The target was a bacterial fluoroacetyl-CoA-specific thioesterase-like domain-containing protein, with this sequence: MTWLVKKEHLASAFGSGLVDVLATPVLVGFCEECARLMVEPRLKEGQKTVGISINLKHLAATPSGMHVTVKAELVKVDKRRLSFRIVVWDEKERVCEAEHERFIIDADRFEQRIKEKAKKARQASSLGFQSSR

The starting design was an 85-residue minibinder: LRGRTIRSARIDGVAIVSITPLLDNDDQAVWDLVDARGNRYQLIVDDRGRVVVTDFSRNIRVRPRLYRATATLDDDGRLVVRLLR

The predicted pose of the binder on its target:
Amino acid sequence: MTWLVKKEHLASAFGSGLVDVLATPVLVGFCEECARLMVEPRLKEGQKTVGISINLKHLAATPSGMHVTVKAELVKVDKRRLSFRIVVWDEKERVCEAEHERFIIDADRFEQRIKEKAKKARQASSLGFQSSR
Amino acid sequence: LRGRTIRSARIDGVAIVSITPLLDNDDQAVWDLVDARGNRYQLIVDDRGRVVVTDFSRNIRVRPRLYRATATLDDDGRLVVRLLR
Repeated sequence: MTWLVKKEHLASAFGSGLVDVLATPVLVGFCEECARLMVEPRLKEGQKTVGISINLKHLAATPSGMHVTVKAELVKVDKRRLSFRIVVWDEKERVCEAEHERFIIDADRFEQRIKEKAKKARQASSLGFQSSR
Repeated sequence: LRGRTIRSARIDGVAIVSITPLLDNDDQAVWDLVDARGNRYQLIVDDRGRVVVTDFSRNIRVRPRLYRATATLDDDGRLVVRLLR
């Protein structure tokens, strides 16, 4: 999957440096999005994936105005755990290598669990502790 | 082109047999395209209207080919893509 590197993608936009190159956190997001979209059509109705881990090496810098292409390969399926190998290229060279894991979930059941967790956080806050917004 | 339905497509005269919309957000629209020989492409239209065609393989060991392109979509949903080589 290919993205145009824009100014909002640069390290200066994330406060991680003074260099106008693609920020590592943005590149992590592109890798995750690519892996998610790769497997999503092959899931059963009502299933989605959530990210568990990513191990990434950012090997080269890419300026704004270039495209980056993310390639993901599904290398292992262990029940509901999916393991990906990912390589990223800019228009000149290979710029990233990553390993990523995702977990298959039932979307409705997962959303229900998150809603209950949020409800318990609000209840704990109302018992005499006010969380900041 | 973005938000439009593509019913058929050609890339440099080669017919596309599978068209799958992948993404349409504020930054870009992306389609997965497959020709009759099984070659895979992604058509990308960014927020500037730039058209790019990339990558005929998901093999992570293969360097992607990226082409700037022109794309014309008619009222019947027929897309003609010309690569700028």

The site lay mainly on the target's strands. One part comprised Met1 to Leu4 and the nearby Lys6. The other ran from His67 to Glu73 and from Arg85 to Trp89, continuing into a charged loop, Asp90 to Arg94. The binder met the first part chiefly with its own strands, and the second chiefly with a loop that included Ile60 and Pro64. All structures and effects described here were computed, not measured in experiments.

The first variant combined Asp55Trp and Pro64Val in the binder and scored far below the starting design. Asp55, on the fifth strand, had no stable contact with the target, whereas Pro64 had rested against target Thr69, Lys71 and Trp89. The variant could not be placed reliably. Loss of the proline was a plausible cause, although the two substitutions were not separated.

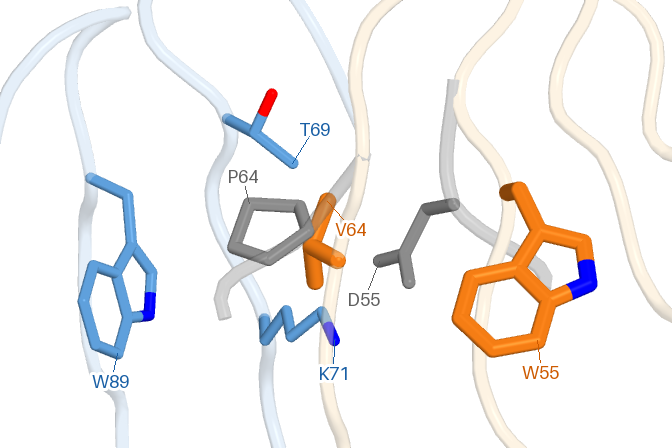
Pro64Val and Asp55Trp are overlaid on the earlier pose with target Thr69, Lys71 and Trp89, with old side chains in gray, new ones in orange and target residues in blue. Only one of the repeated predictions is pictured each time, with dashes for its possible hydrogen bonds; the discussion ignores those that don't recur across predictions.

With Gln42Val and Ile60His, the modelled interface deteriorated sharply. Gln42, on the fourth strand, had hydrogen-bonded to the backbone of target Met1, which a valine side chain cannot do. Ile60 had covered target Lys71, Ala72, Glu73, Arg85 and Val87, a surface perhaps less suited to polar histidine. No dependable pose emerged to distinguish these explanations.

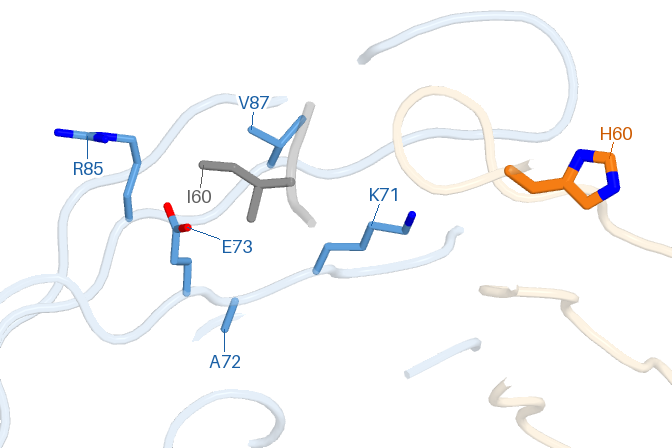
Ile60His is superimposed on the earlier pose beside target Lys71, Ala72, Glu73, Arg85 and Val87.

A variant carrying Ser57Pro, Val62Leu and Arg68Tyr was less likely to bind, by the model. Binder Ser57 and Val62 had made backbone hydrogen bonds to target Lys71, and Arg68, on the sixth strand, had formed a salt bridge with target Glu91. The new pose was uncertain, but tyrosine removed the positive charge, and proline may have distorted the loop.

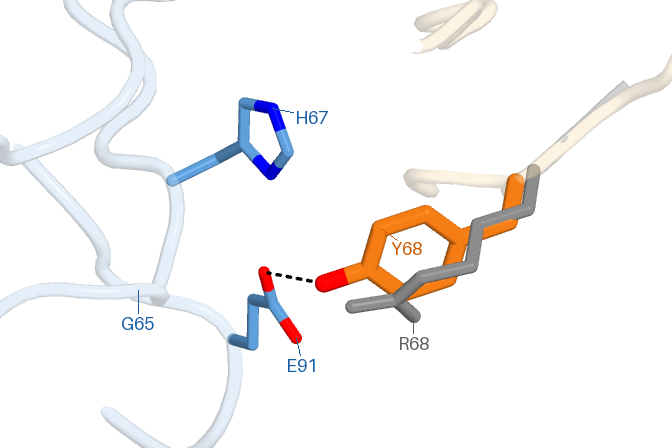
Arg68Tyr is shown with target Gly65, His67 and Glu91.

Ile60Phe alone scored about level with the starting design, which remained the running best. The ring covered the same target residues as isoleucine, and position 60 gained a backbone hydrogen bond to target Lys71. Binder Phe56 also reached target Thr69, but binder Gln28 and Thr54 lost their packing against target Trp3 and Thr2, respectively. The gains and losses apparently cancelled.

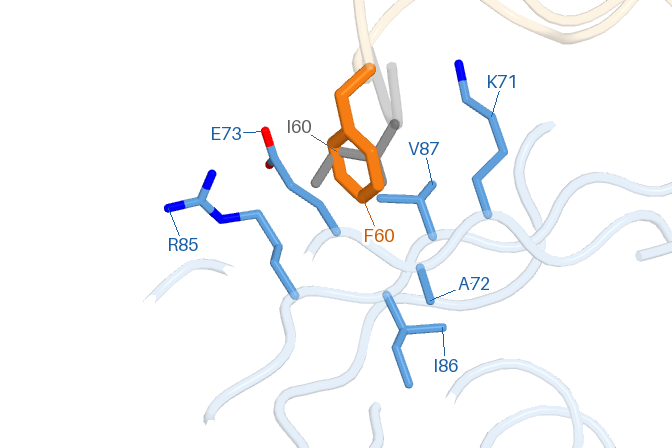
Ile60Phe is shown among target Lys71, Ala72, Glu73, Arg85, Ile86 and Val87.

Asp27Ser together with Ile60Ser was expected to reduce affinity. Asp27, in a binder loop, had paired with target Lys6 while lying near the like charge of target Glu8, so serine removed an attraction along with a possible repulsion. At position 60, serine offered little nonpolar surface to replace isoleucine. Either loss might have mattered, and the pose was unresolved.

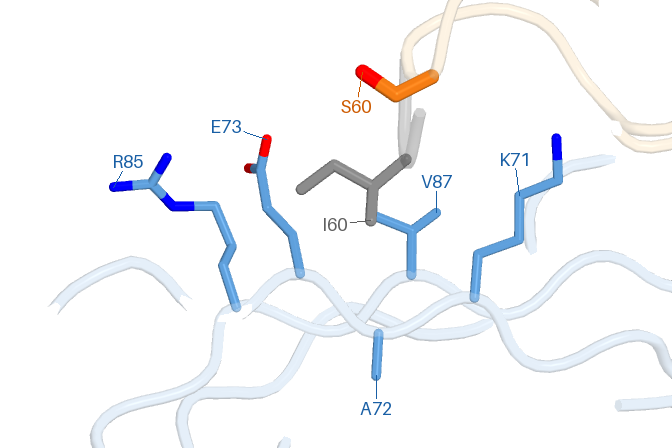
Ile60Ser is laid onto the earlier pose near target Lys71, Ala72, Glu73, Arg85 and Val87.

When Gln42Glu and Arg61Asp were introduced, the modelled interface improved, and this variant became the running best. Glu42 kept the bond to the backbone of target Met1, packed against that residue and added hydrogen bonds to target Thr2. In the binder loop, Arg61 had sat near the like charge of target Arg85, whereas Asp61 formed salt bridges with target Arg85 and Arg94. Turning repulsion into attraction probably helped, although neither substitution could be credited alone.

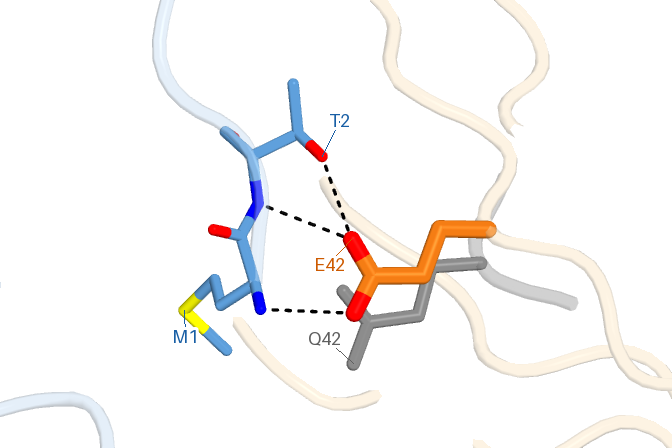
Gln42Glu is shown beside target Met1 and Thr2.

Adding Gln28Ile and Asp46Met made the design much less likely to bind, by the model. Gln28, on the third strand, had hydrogen-bonded to the backbone of target Thr2 and lain against target Trp3, while Asp46, on the fourth, had only grazed target Leu4. Removal of the glutamine's polar group was one possible cause, but without a reliable pose the reason stayed open.

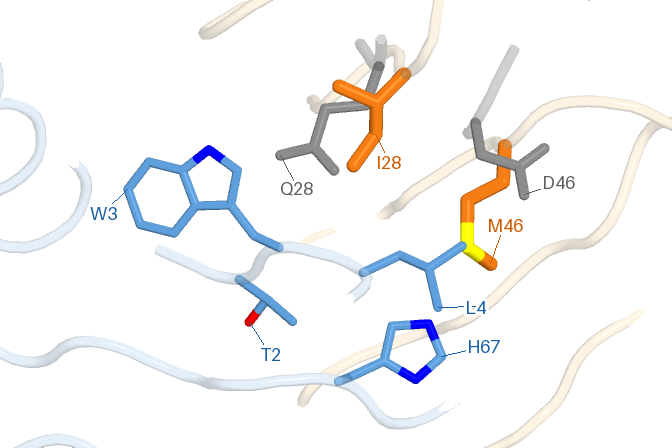
Gln28Ile and Asp46Met appear with target Thr2, Trp3, Leu4 and His67.

Arg63Gln left the modelled interface about as good as before and was not kept. Both side chains lay against target Trp89, while this loop position's hydrogen bond moved from the backbone of target Glu91 to that of Asp90. Elsewhere, binder Asp27 gained packing against target Lys6, but binder Glu42 lost its bond to the backbone of target Met1.

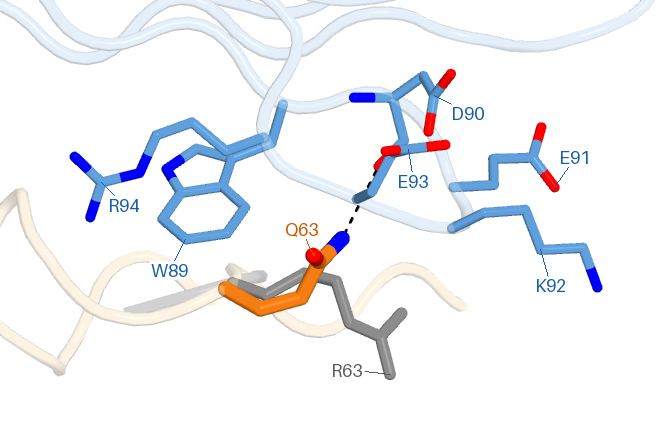
Arg63Gln is shown with the target segment from Trp89 to Arg94.

The pair Arg50Lys and Pro64Leu scored far below the running best. Arg50, on the fifth strand, had made only marginal contact with target Leu4, and lysine preserved its charge. Suspicion therefore fell on removing the proline from target Thr69, Lys71 and Trp89, although the new contacts could not be established.

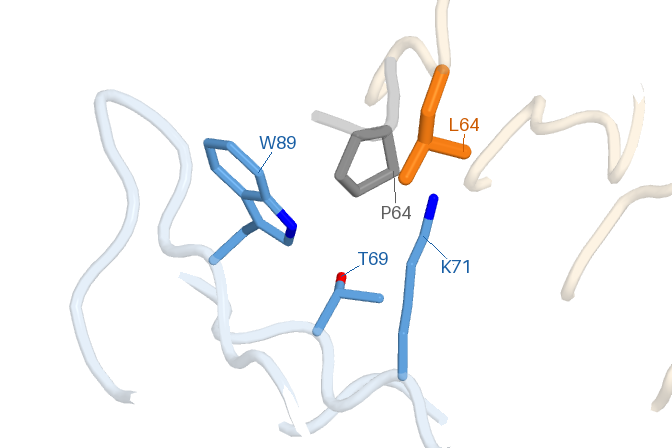
Pro64Leu is overlaid on the earlier pose at target Thr69, Lys71 and Trp89.

Thr20Arg, Gln28Arg and Ile60Phe together were expected to enhance affinity, and all were carried forward. Thr20, on the second strand, had lacked a steady partner, and arginine just reached the target's helical residues Leu37 and Pro41. Arg28 stayed against target Trp3 but lost the bond to target Thr2. Phe60 added contact with target Ala72 and made a backbone hydrogen bond to target Lys71 in place of one to Trp89. Binder Thr54 exchanged packing for a hydrogen bond with target Thr2, while binder Ser57 lost its bond to target Lys71. These mixed changes singled out no one cause.

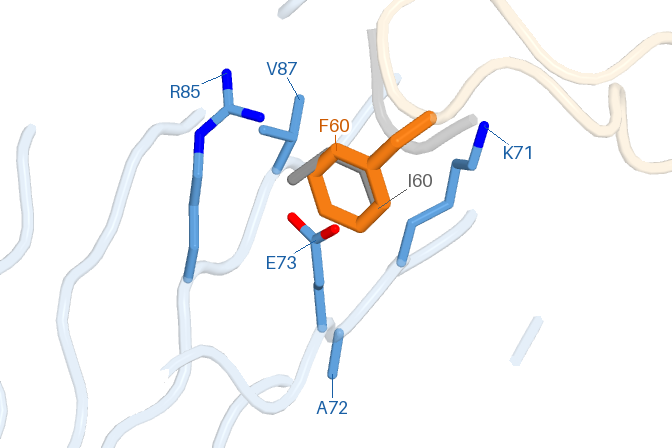
Ile60Phe appears against target Lys71, Ala72, Glu73, Arg85 and Val87.

On this running best, Pro64Lys caused the modelled interface to deteriorate severely. The proline's packing against target Thr69, Lys71 and Trp89 gave way to no credible pose. Here the effect of position 64 was isolated. Proline both restricts the backbone and presents a compact nonpolar ring, and flexible, charged lysine presumably replaced neither function.

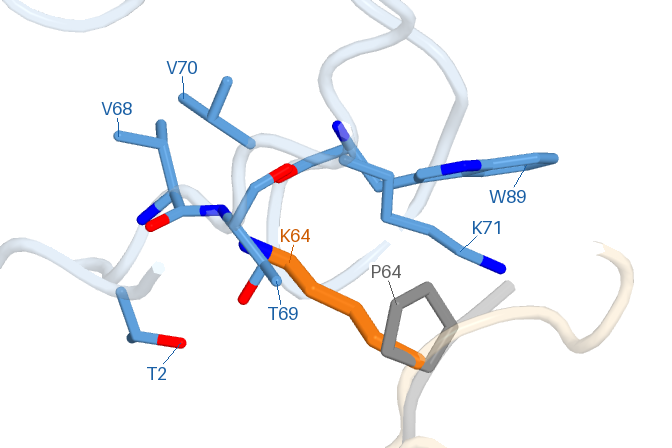
Pro64Lys is superimposed on the earlier pose among target residues including Thr69, Lys71 and Trp89.

Leu66Asn was expected to reduce affinity greatly. Leu66, on the sixth strand, had lain against target His67 and Glu91. The variant could not be positioned with confidence, suggesting that the smaller, polar asparagine was a poor replacement for this nonpolar packing.

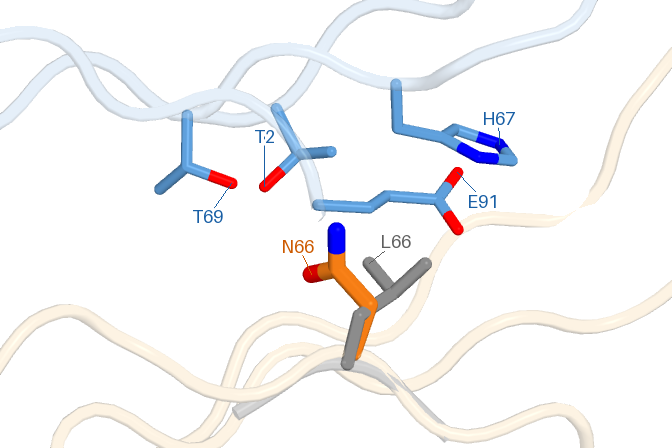
Leu66Asn is laid onto the earlier pose with target Thr2, His67, Thr69 and Glu91.

The Leu22Val variant scored above the running best and replaced it. Leucine at this second-strand position had made no consistent contact, whereas valine packed against target Leu37. Binder Arg28 also gained a hydrogen bond to the backbone of target Thr2. Valine favors strand conformations, so the shorter side chain may have helped the sheet settle against the target.

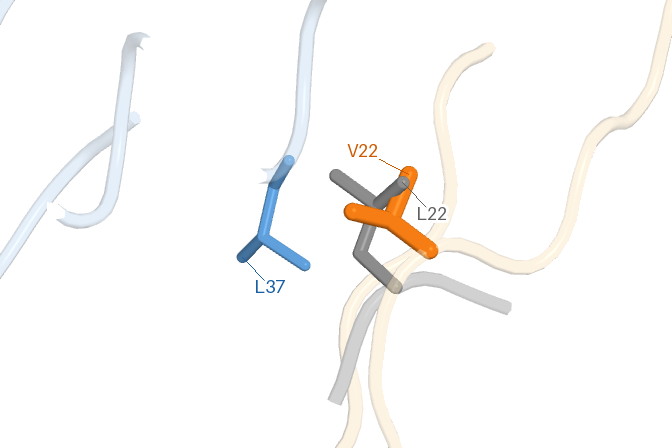
Leu22Val is shown next to target Leu37.

With Leu23Met, Arg28Tyr and Asp61Asn, the design was less likely to bind, by the model. Met23, on the second strand, touched target Met1 as leucine had. Tyr28 packed against target Met1 and Trp3 and hydrogen-bonded to the latter, but gave up the bond to target Thr2. Neutral Asn61 lost the salt bridges with target Arg85 and Arg94 and made only glancing contacts. That loss plausibly outweighed any added packing, though it was not tested alone.

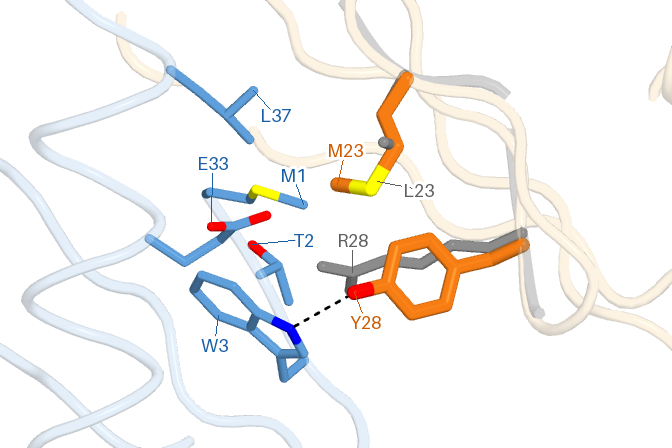
Arg28Tyr and Leu23Met appear with target Met1, Thr2, Trp3, Glu33 and Leu37.

Pro64Trp scored far below the running best. No trustworthy pose was found with the bulky indole in place of the ring that had met target Thr69, Lys71 and Trp89. Nonpolar surface alone thus seemed insufficient, pointing to a need for proline's shape or backbone restraint.

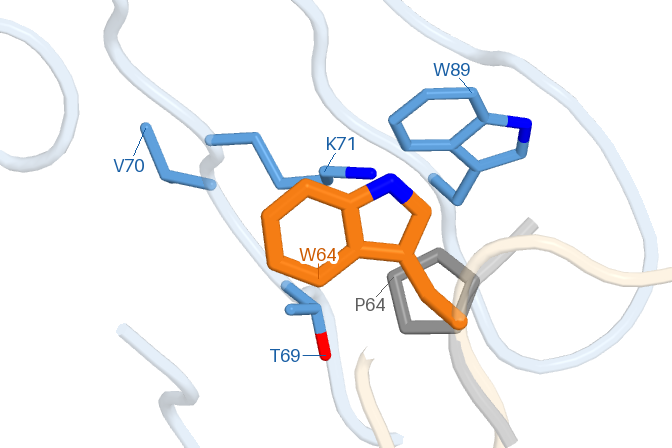
Pro64Trp is overlaid on the earlier pose near target Thr69, Val70, Lys71 and Trp89.

Combining Leu23Ile, Arg50Lys and Pro64Lys made the modelled interface deteriorate greatly. The first two were conservative changes at positions that had contacted target Met1 and, faintly, Leu4. The pose was again indeterminate, and Pro64Lys, already damaging by itself, was the likeliest cause.

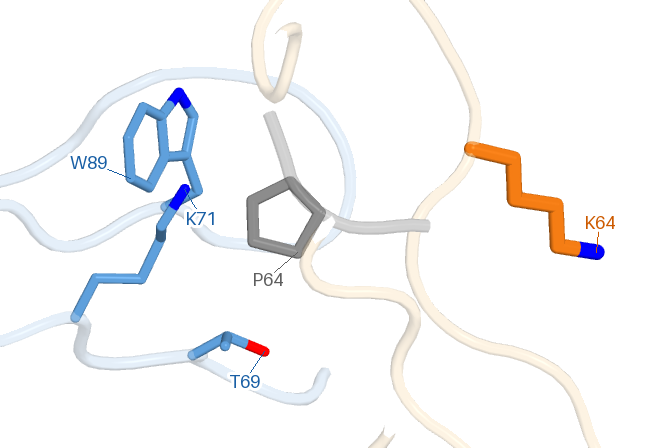
Pro64Lys is set on the earlier pose beside target Thr69, Lys71 and Trp89.

Arg63Gln, made this time on the design containing Val22, was expected to enhance affinity and was kept. Like arginine, glutamine lay against target Trp89 and bonded to the backbone of target Glu91, but it also bonded to that of Asp90. Binder Arg28 gained packing against target Met1. The same substitution had earlier only traded one backbone partner for another, suggesting that its value depended on the surrounding sequence.

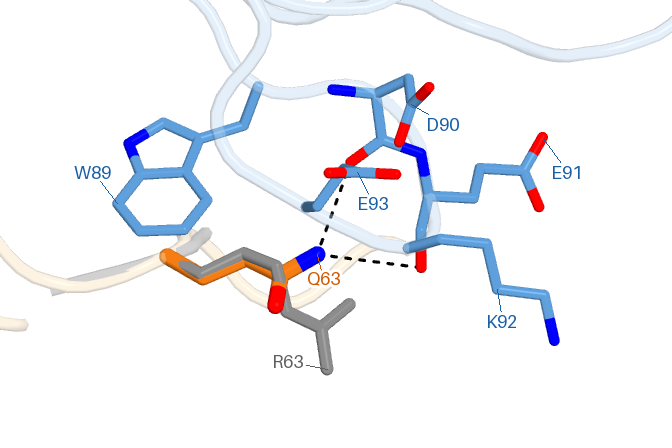
Arg63Gln is shown with target Trp89, Asp90, Glu91, Lys92 and Glu93.

This variant was the best overall, scoring far above the start with a confidently predicted interface. It carried Thr20Arg, Leu22Val, Gln28Arg, Gln42Glu, Ile60Phe, Arg61Asp and Arg63Gln: LRGRTIRSARIDGVAIVSIRPVLDNDDRAVWDLVDARGNRYELIVDDRGRVVVTDFSRNFDVQPRLYRATATLDDDGRLVVRLLR

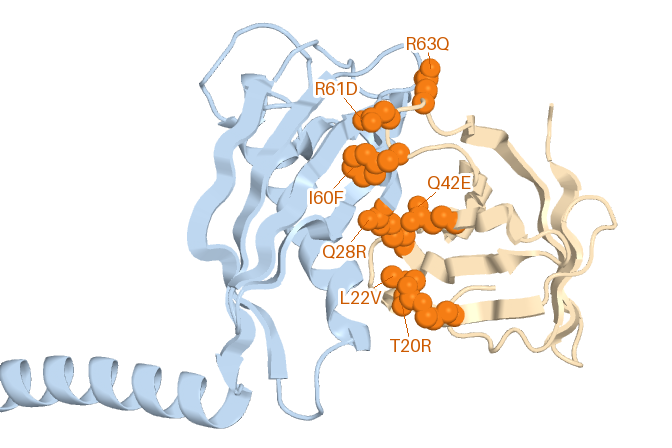
The whole final complex is shown with the target in pale blue, the binder in pale orange and side chains that differ from the start as orange spheres.

The predictions favored a binder whose loop made backbone hydrogen bonds to target Lys71 and presented a large nonpolar side chain at position 60, an acid at 61 facing target Arg85 and Arg94, glutamine at 63 and proline at 64. Beside that loop, binder Leu66 packed against target His67, and binder Arg68 paired with target Glu91. At the target's N-terminal segment, the favored design supplied a salt bridge from Asp27 and hydrogen bonds from Arg28, Glu42 and Thr54, while its Val22 had added a contact with target Leu37 when introduced.

The predictions argued most directly against replacing binder Pro64 or putting a small polar residue at 66. Less directly, because the substitutions came in combinations, they disfavored polar residues at 60, aliphatic residues at 28 and 42, and removal of the charges at 27, 61 and 68.